The binder covered a stretch of strands and flanking loops on a surface-adhesin E family protein from Burkholderia ubonensis. The strands offered aromatic and aliphatic side chains mixed with glutamates, while the loops offered prolines and exposed backbone. Nothing was tested at the bench, so every structure and every effect on binding described here is a model's prediction.

Target sequence: MRTTIFLVGAGLALLATAASASNWTPIGRTQSGLLEYETATTKYRGSNVVVWYRVTYDQPQSAPIGKYDREVVRVDIDCANDTAVFLAETFLLRGEAIFSPGVQTPAGQIGPDSLIHYVEQAACKSQ

Starting minibinder, 93 residues: MQELIMKMFEFAVSRIPEDLSEEERERVKRILAIIFSTFESYLKLIIDLMGESKATLLELFRKRFREFIKESAPPEDKEEFFKRLEELVEAAQ

Here is the predicted structure of the unmutated complex.
């Protein structure tokens, strides 16, 4: 294998500068932290919205893999049918990703007063 | 739920065969940590979507954990291993 195929530094630098913008808007507080959603890269397709949300915990949380203080999740919300599909999830500690499990959830009904219900209200634009 | 997942992880670690090398033991421990943390992540997403339910969490936990254990279990008795984990779940309620 040639070493030239590992030299993608120019491409990475370009992508980094293009993807630097983000805008986290508070939705509310949970019992354990602050819930926010990202508005700069939110995508609307018909009645669906693909959005990132995050929870920043007041106290570090513990899992077998390690400690984390933030969770970032990508979700596809069907605003017409009140269903959601999780697309990605990452756990962080002090800004560093510690764990990104695979997400294999089917579409599911959004429950009343659930965390996703509040993300839906914010992202789907209330009437 | 964090305490339950941690107790189950610690129980699984206590069942790692003693005849493994230190390096092999640490690798198995890391694999177990990934399995239990992935399972906890799944339960958190279900709670975020639907709200909290003890019955739903217990059913999801039993089903997903058995699948993971079958794939990664050492040659020990899998049914006794599962029974012990179910007892830990009930005790945490």
């Amino acid at each position: 294998m040639r070493t030239t195929i590992f030299l993608v530094g120019a491409g990475l630098a370009l992508l980094a500068t293009a993807a630097s913008a983000s805008n986290w808007t508070p939705i509310g507080r949970t019992q354990s932290g602050l819930l926010e959603y990202e508005t700069a890269t939110t995508k609307y397709r018909g009645s669906n919205v693909v959005v990132w949300y995050r929870v920043t915990y007041d106290q570090p949380q513990s899992a077998p893999i390690g400690k984390y203080d933030r969770e970032v999740v990508r979700v596809d919300i069907d605003c017409a049918n009140d269903t959601a599909v999780f697309l990605a999830e990452t756990f962080l500690l002090r800004g560093e990703a510690i764990f990104s499990p695979g997400v294999q959830t089917p579409a599911g009904q959004i429950g009343p007063d659930s965390l996703i219900h509040y993300v839906e209200q914010a992202a789907c634009k209330s009437q | 739920m964090q305490e339950l997942i941690m107790k189950m992880f610690e129980f699984a670690v206590s069942r790692i065969p003693e005849d493994l090398s230190e390096e092999e033991r640490e690798r198995v421990k890391r694999i177990l940590a990934i399995i239990f943390s992935t399972f906890e992540s799944y339960l958190k997403l279900i709670i975020d979507l639907m709200g909290e339910s003890k019955a739903t969490l217990l059913e999801l936990f039993r089903k997903r954990f058995r699948e993971f254990i079958k794939e990664s279990a050492p040659p020990e008795d899998k049914e006794e291993f599962f029974k012990r984990l179910e007892e830990l779940v009930e005790a945490a309620q």

At the start, the binder's first two helices met around the target loop carrying P64 and I65. Helix 2 continued across the target's strands, past E71, F86, E89 and F91, and the binder loop that followed lay against target G108 to I116. Each new design made one substitution in the working design, meaning the best sequence so far, and was compared with it.

## Design 1: M50→K

Binder M50, in the loop after helix 2, only grazed target Q109, G111 and S114. Lysine was predicted to be advantageous, and M50→K entered the working design.

K50 lay along target Q109, I110, G111 and P112, with a hydrogen bond between its backbone and that of Q109. Binder D48 also gained a backbone hydrogen bond to target G111, although binder Q2 and K44 lost theirs to target Q61 and Y57, respectively. Lysine may suit this edge because its aliphatic stem can rest on the target while its charged tip stays in water.

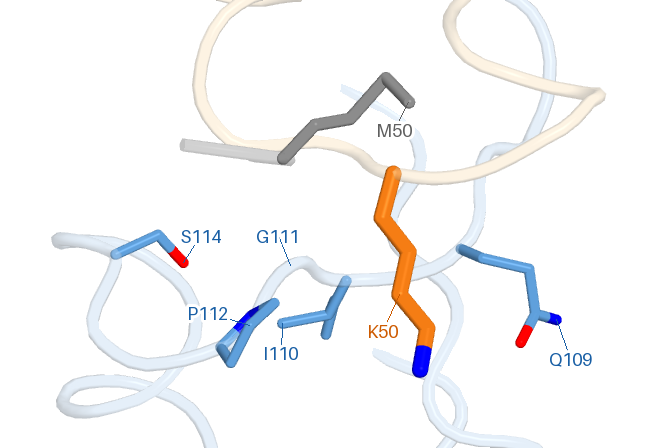
Binder M50→K, with the old side chain in gray, the new one in orange, and target Q109 to P112 and S114 in blue. Here and below, any dashes link polar atoms that lie close in one sampled model; only those that persist from model to model count as bonds in the text.

## Design 2: K44→E

On helix 2, binder K44 formed a salt bridge with target E71. Reversing the charge was predicted to be severely damaging, and lysine stayed.

The model could not place this variant reliably. The likely cause was that an attraction became a repulsion, in a patch that also held target E89.

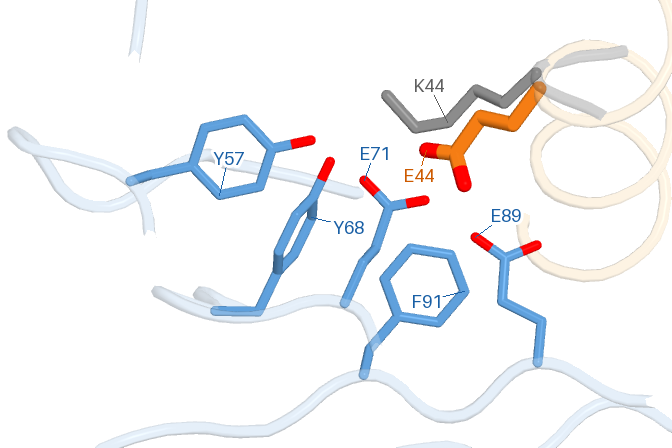
Binder K44→E, laid onto the earlier design's pose, with target Y57, Y68, E71, E89 and F91.

## Design 3: A33→M

Binder A33, earlier in helix 2, sat against target P64 and I65. The methionine version was a poorer predicted binder and was set aside.

M33 touched the same residues, so the contacts alone did not explain the loss. A longer side chain may have been awkward to fit where the helix ran close to the target loop.

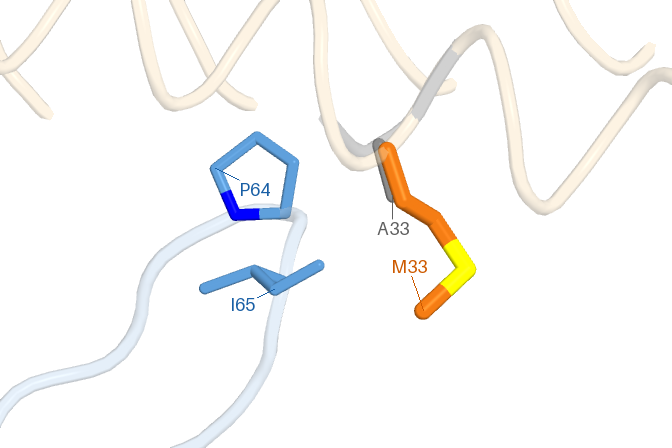
Binder A33→M beside target P64 and I65.

## Design 4: T38→V

Binder T38, midway along helix 2, rested on target P101. Valine was predicted to be tolerated, with no clear gain, and the working design kept threonine.

V38 only brushed target F99, P101 and V103. Binder S41 lost its hydrogen bond to target E89, and binder I5 lost touch with target P64. Valine resembles threonine in shape, so the even result suggested that the hydroxyl at position 38 was dispensable.

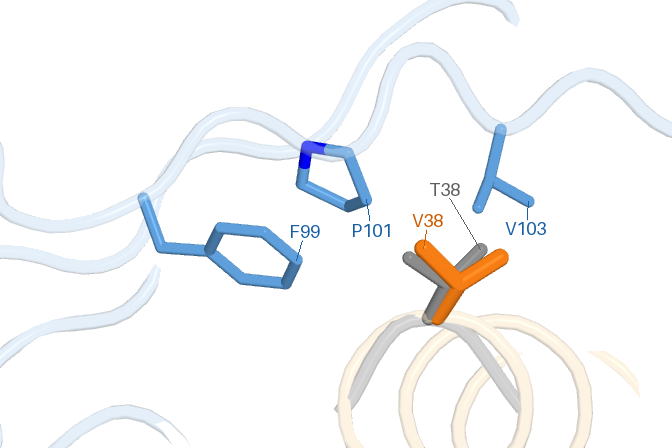
Binder T38→V with target F99, P101 and V103.

## Design 5: E40→R

Binder E40, on helix 2, made only glancing contact with target A63 and P64. With arginine, the design was about as likely to bind, by the model, and the substitution was not carried forward.

R40 lay against target A63 and Y68 and hydrogen-bonded to Y68 and the backbone of S62. Meanwhile, binder Q2, I5 and M6 lost contacts with target Y68, P64 and S62, respectively. The gains on helix 2 may have been offset by these losses on helix 1.

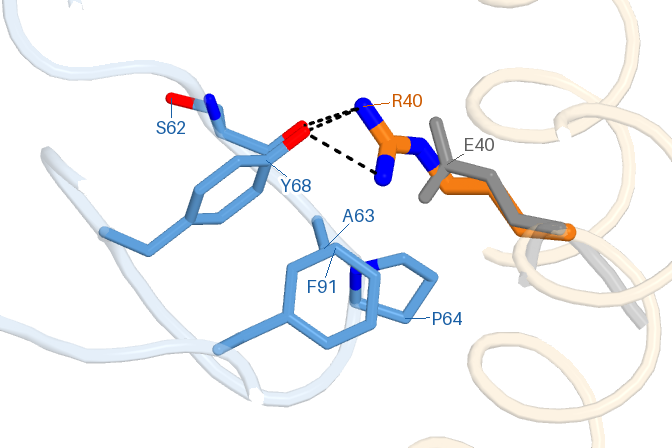
Binder E40→R with target S62, A63, P64, Y68 and F91.

## Design 6: L49→A

From the loop after helix 2, binder L49 touched target F86, G108 and Q109. Shortening it to alanine was predicted to destabilize the complex greatly, so leucine remained.

No dependable bound arrangement emerged. Leucine probably filled the space between a target strand and the neighbouring loop, burying nonpolar surface that a methyl group could not reach.

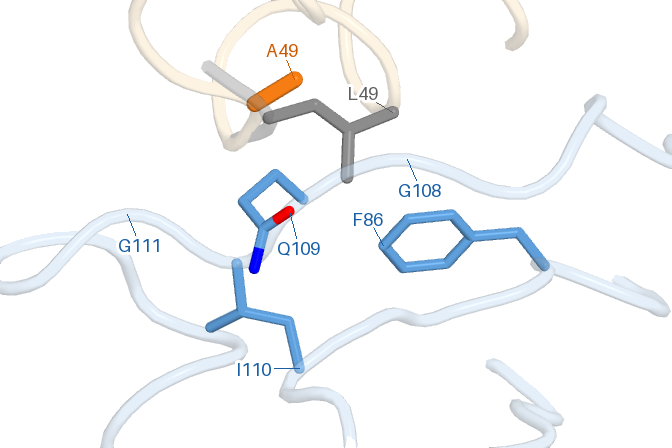
Binder L49→A with target F86 and G108 to G111.

## Design 7: K50→H

Binder K50 ran along target Q109 to P112 and shared a backbone hydrogen bond with Q109. Histidine made the design less likely to bind, by the model, and lysine was retained.

H50 still hydrogen-bonded to the backbone of target Q109, but the packing along the loop disappeared, as did the bond between binder D48 and target G111. A short, rigid ring may follow this loop less well. Since flexible methionine had also fared worse than lysine, reach and a charged tip may both have mattered.

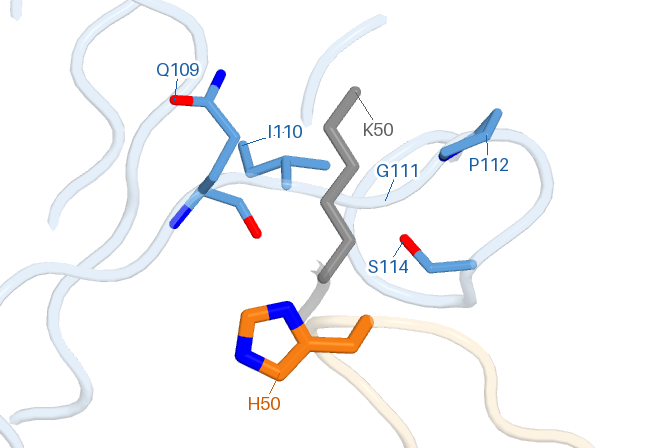
Binder K50→H beside target Q109 to P112 and S114.

## Design 8: D48→Y

Binder D48, in the same loop, touched target S114 and I116 and formed hydrogen bonds with G111, S114 and I116. Tyrosine was predicted to be harmless but no improvement, leaving the working design unchanged.

Y48 spread over target F86, S114, L115 and I116, and its backbone kept the bonds to G111 and S114. The bond to I116 went, along with that between binder S41 and target E89. Added packing may have balanced these losses, or the backbone may have mattered more here than the side chain.

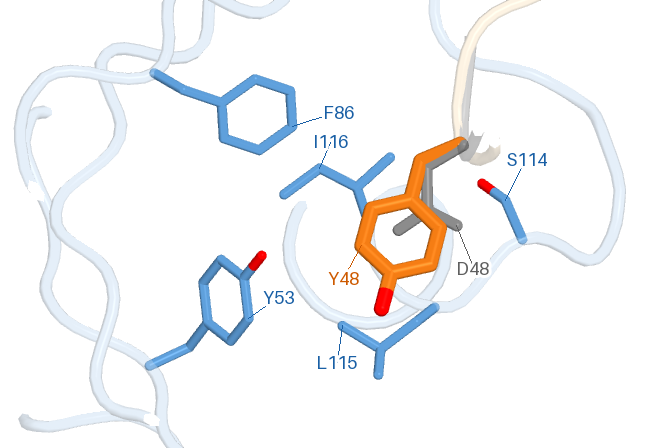
Binder D48→Y with target Y53, F86, S114, L115 and I116.

## Design 9: L45→W

Near the end of helix 2, binder L45 lay on target V73, F86 and E89. Tryptophan was predicted to be harmful and was not kept.

W45 reached target V75, A84, V85, F86, T105 and I116, and hydrogen-bonded to T105. However, binder L49 lost contact with target F86, and binder D48 lost its bond to target I116. The large ring probably won its contacts by displacing useful neighbours.

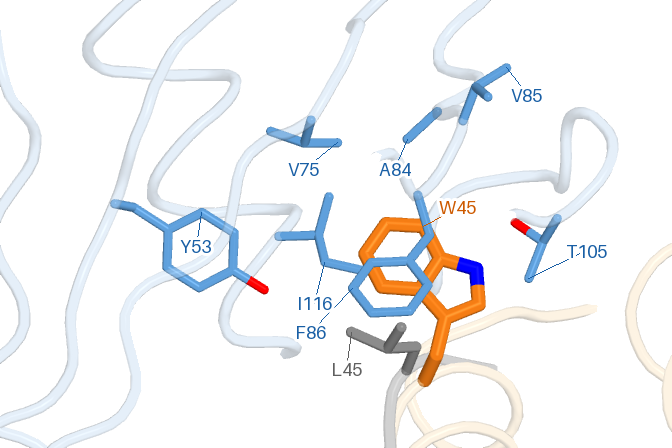
Binder W45 replacing L45, with target V75, A84, V85, F86, T105 and I116.

## Design 10: M6→F

Binder M6, on helix 1, covered target S62, A63 and P64. Phenylalanine gave a poorer predicted binder, so methionine stayed.

F6 still met target A63 and P64 but no longer S62, and binder I5 lost its contact with P64. A flexible chain probably followed the curve of this loop better than a flat ring did.

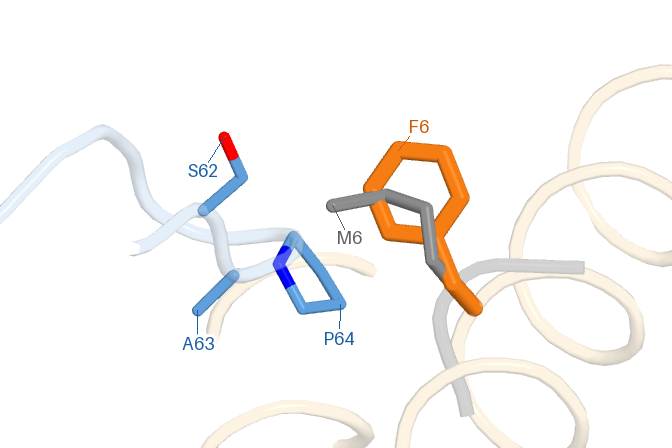
Binder M6→F beside target S62, A63 and P64.

## Design 11: F36→N

Binder F36, on helix 2, leaned against target P64. With asparagine, the design was far less likely to bind, by the model, and it was dropped.

The variant's position on the target was too uncertain to assign contacts. Aromatic rings pair well with proline, and a small polar amide presumably could not replace that surface. The substitution may also have loosened the packing between the binder's own helices.

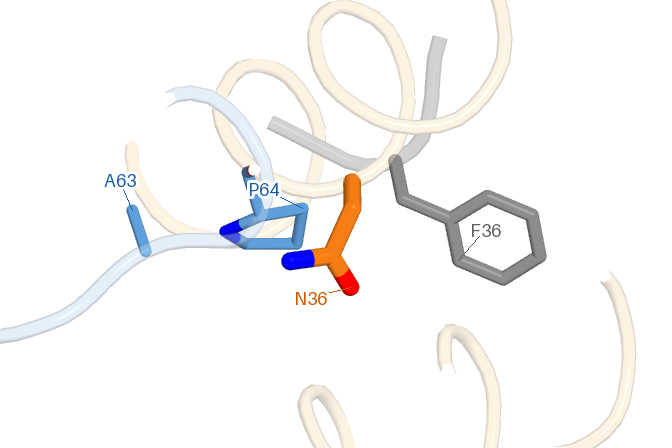
Binder F36→N, laid onto the earlier design's pose, with target A63 and P64.

## Design 12: A33→F

Binder A33, still touching target P64 and I65, was next replaced by phenylalanine. This was predicted to be very damaging, and alanine was again retained.

The model found no convincing complex. Alanine, methionine and phenylalanine fared progressively worse, which suggested a tight space where a flexible chain could partly escape crowding and a rigid ring could not.

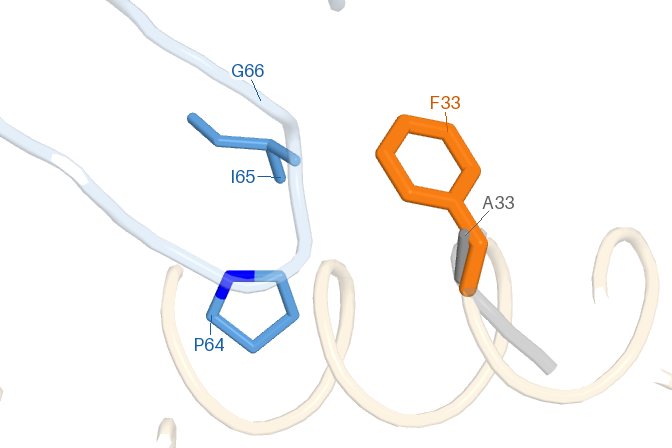
Binder A33→F with target P64, I65 and G66.

## Design 13: D48→G

Binder D48 used its backbone to bond with target G111 and S114, and it also lay against S114 and I116 and bonded to the I116 backbone. Removing the side chain was predicted to be helpful, and D48→G joined M50→K in the working design.

G48 kept just the backbone bonds to target G111 and S114, while binder I34 gained contact with target F99. These contacts did not fully explain the gain. Glycine can adopt backbone angles that are less comfortable for aspartate or tyrosine, so it may have let the loop make the same bonds with less strain.

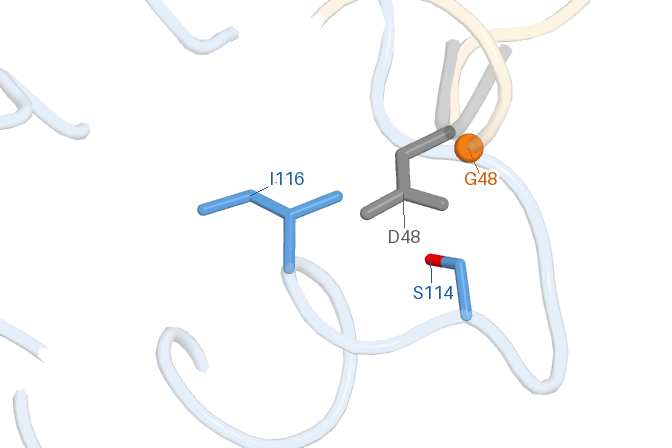
Binder D48→G, with the old binder laid onto the new pose, beside target S114 and I116.

## Design 14: F68→Q

Binder F68, on helix 3, had no consistent contact with the target. Glutamine was predicted to be tolerated, without benefit, and was not adopted.

Q68 made no lasting contact either, which probably explained the neutral result. That result said little about whether losing a hydrophobic residue would weaken the binder's own fold.

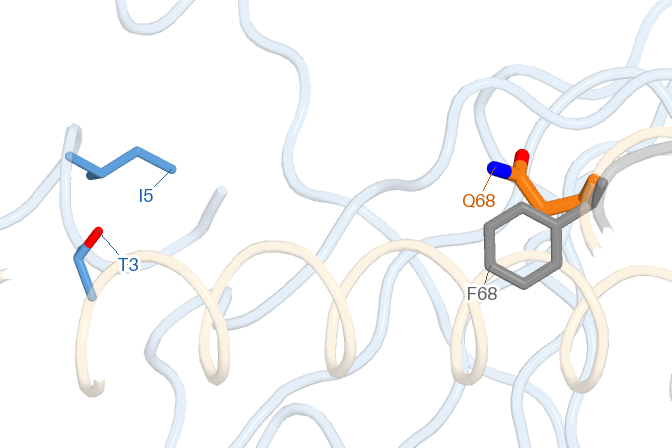
Binder F68→Q with target T3 and I5.

## Design 15: S72→V

Binder S72, a turn further along helix 3, also lacked a regular partner on the target. Valine was predicted neither to stabilize nor to destabilize the complex appreciably, and serine stayed.

V72 likewise found no partner, so its added nonpolar surface apparently had nothing on the target to cover.

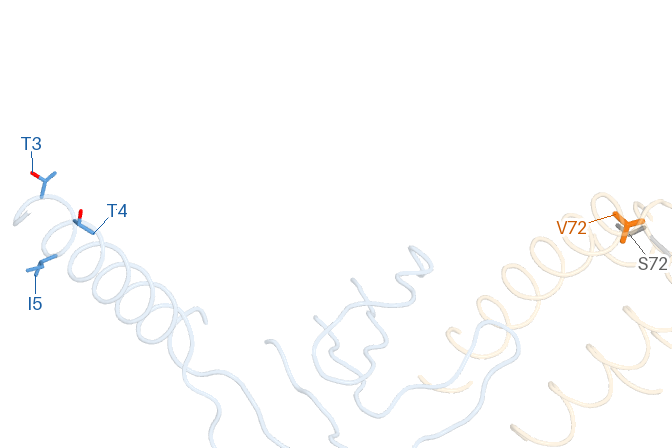
Binder S72→V with target T3, T4 and I5.

## Design 16: S53→D

Early in helix 3, binder S53 touched target G108 and hydrogen-bonded to the backbone of Q109. Aspartate gave a comparable predicted binder, and the working design kept serine.

D53 reproduced those contacts, and binder K44 gained contact with target F91. Either small polar residue seemed able to serve at this edge.

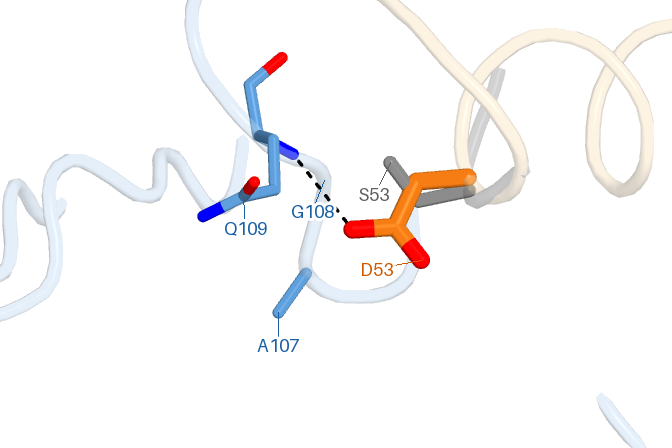
Binder S53→D beside target A107, G108 and Q109.

## The final design

The best overall was design 13, which carried M50→K and D48→G. It was a far better predicted binder than the starting design, and its interface was modelled with confidence.

Final sequence: MQELIMKMFEFAVSRIPEDLSEEERERVKRILAIIFSTFESYLKLIIGLKGESKATLLELFRKRFREFIKESAPPEDKEEFFKRLEELVEAAQ

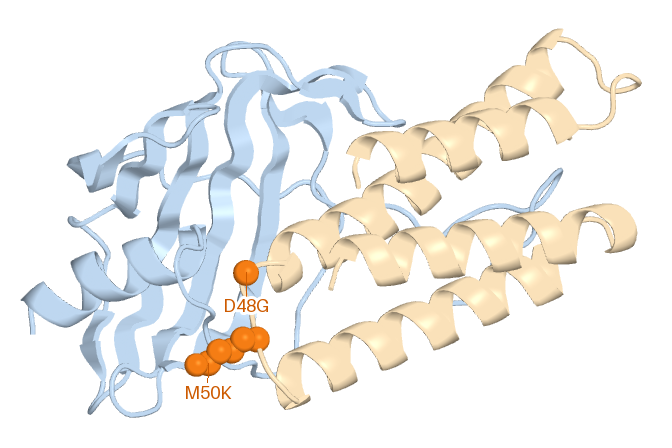
The whole final complex, with the target in pale blue, the binder in pale orange, and the substitutions D48→G and M50→K as orange spheres.

## What the predictions favored

Around target P64 and I65, the predictions favored a close nonpolar fit from binder I5, M6, F9, A33 and F36. Flexible methionine was preferred at 6, small alanine at 33, and an aromatic ring over a polar amide at 36.

Across the strands, they favored a positive charge at binder position 44, facing target E71, and leucines at 45 and 49 around target F86. Along target Q109 to S114, they favored a binder loop held by backbone hydrogen bonds, with glycine at 48 and lysine at 50. Binder positions 38, 40, 53, 68 and 72 each accepted the one alternative tried.

By the model, the changes most worth avoiding were a negative charge at 44, a truncated side chain at 49, a small polar residue at 36 and bulk at 33. The rings tried at 6, 45 and 50 also lowered predicted binding, so a close fit that left neighbouring contacts intact appeared to suit this target better than added size.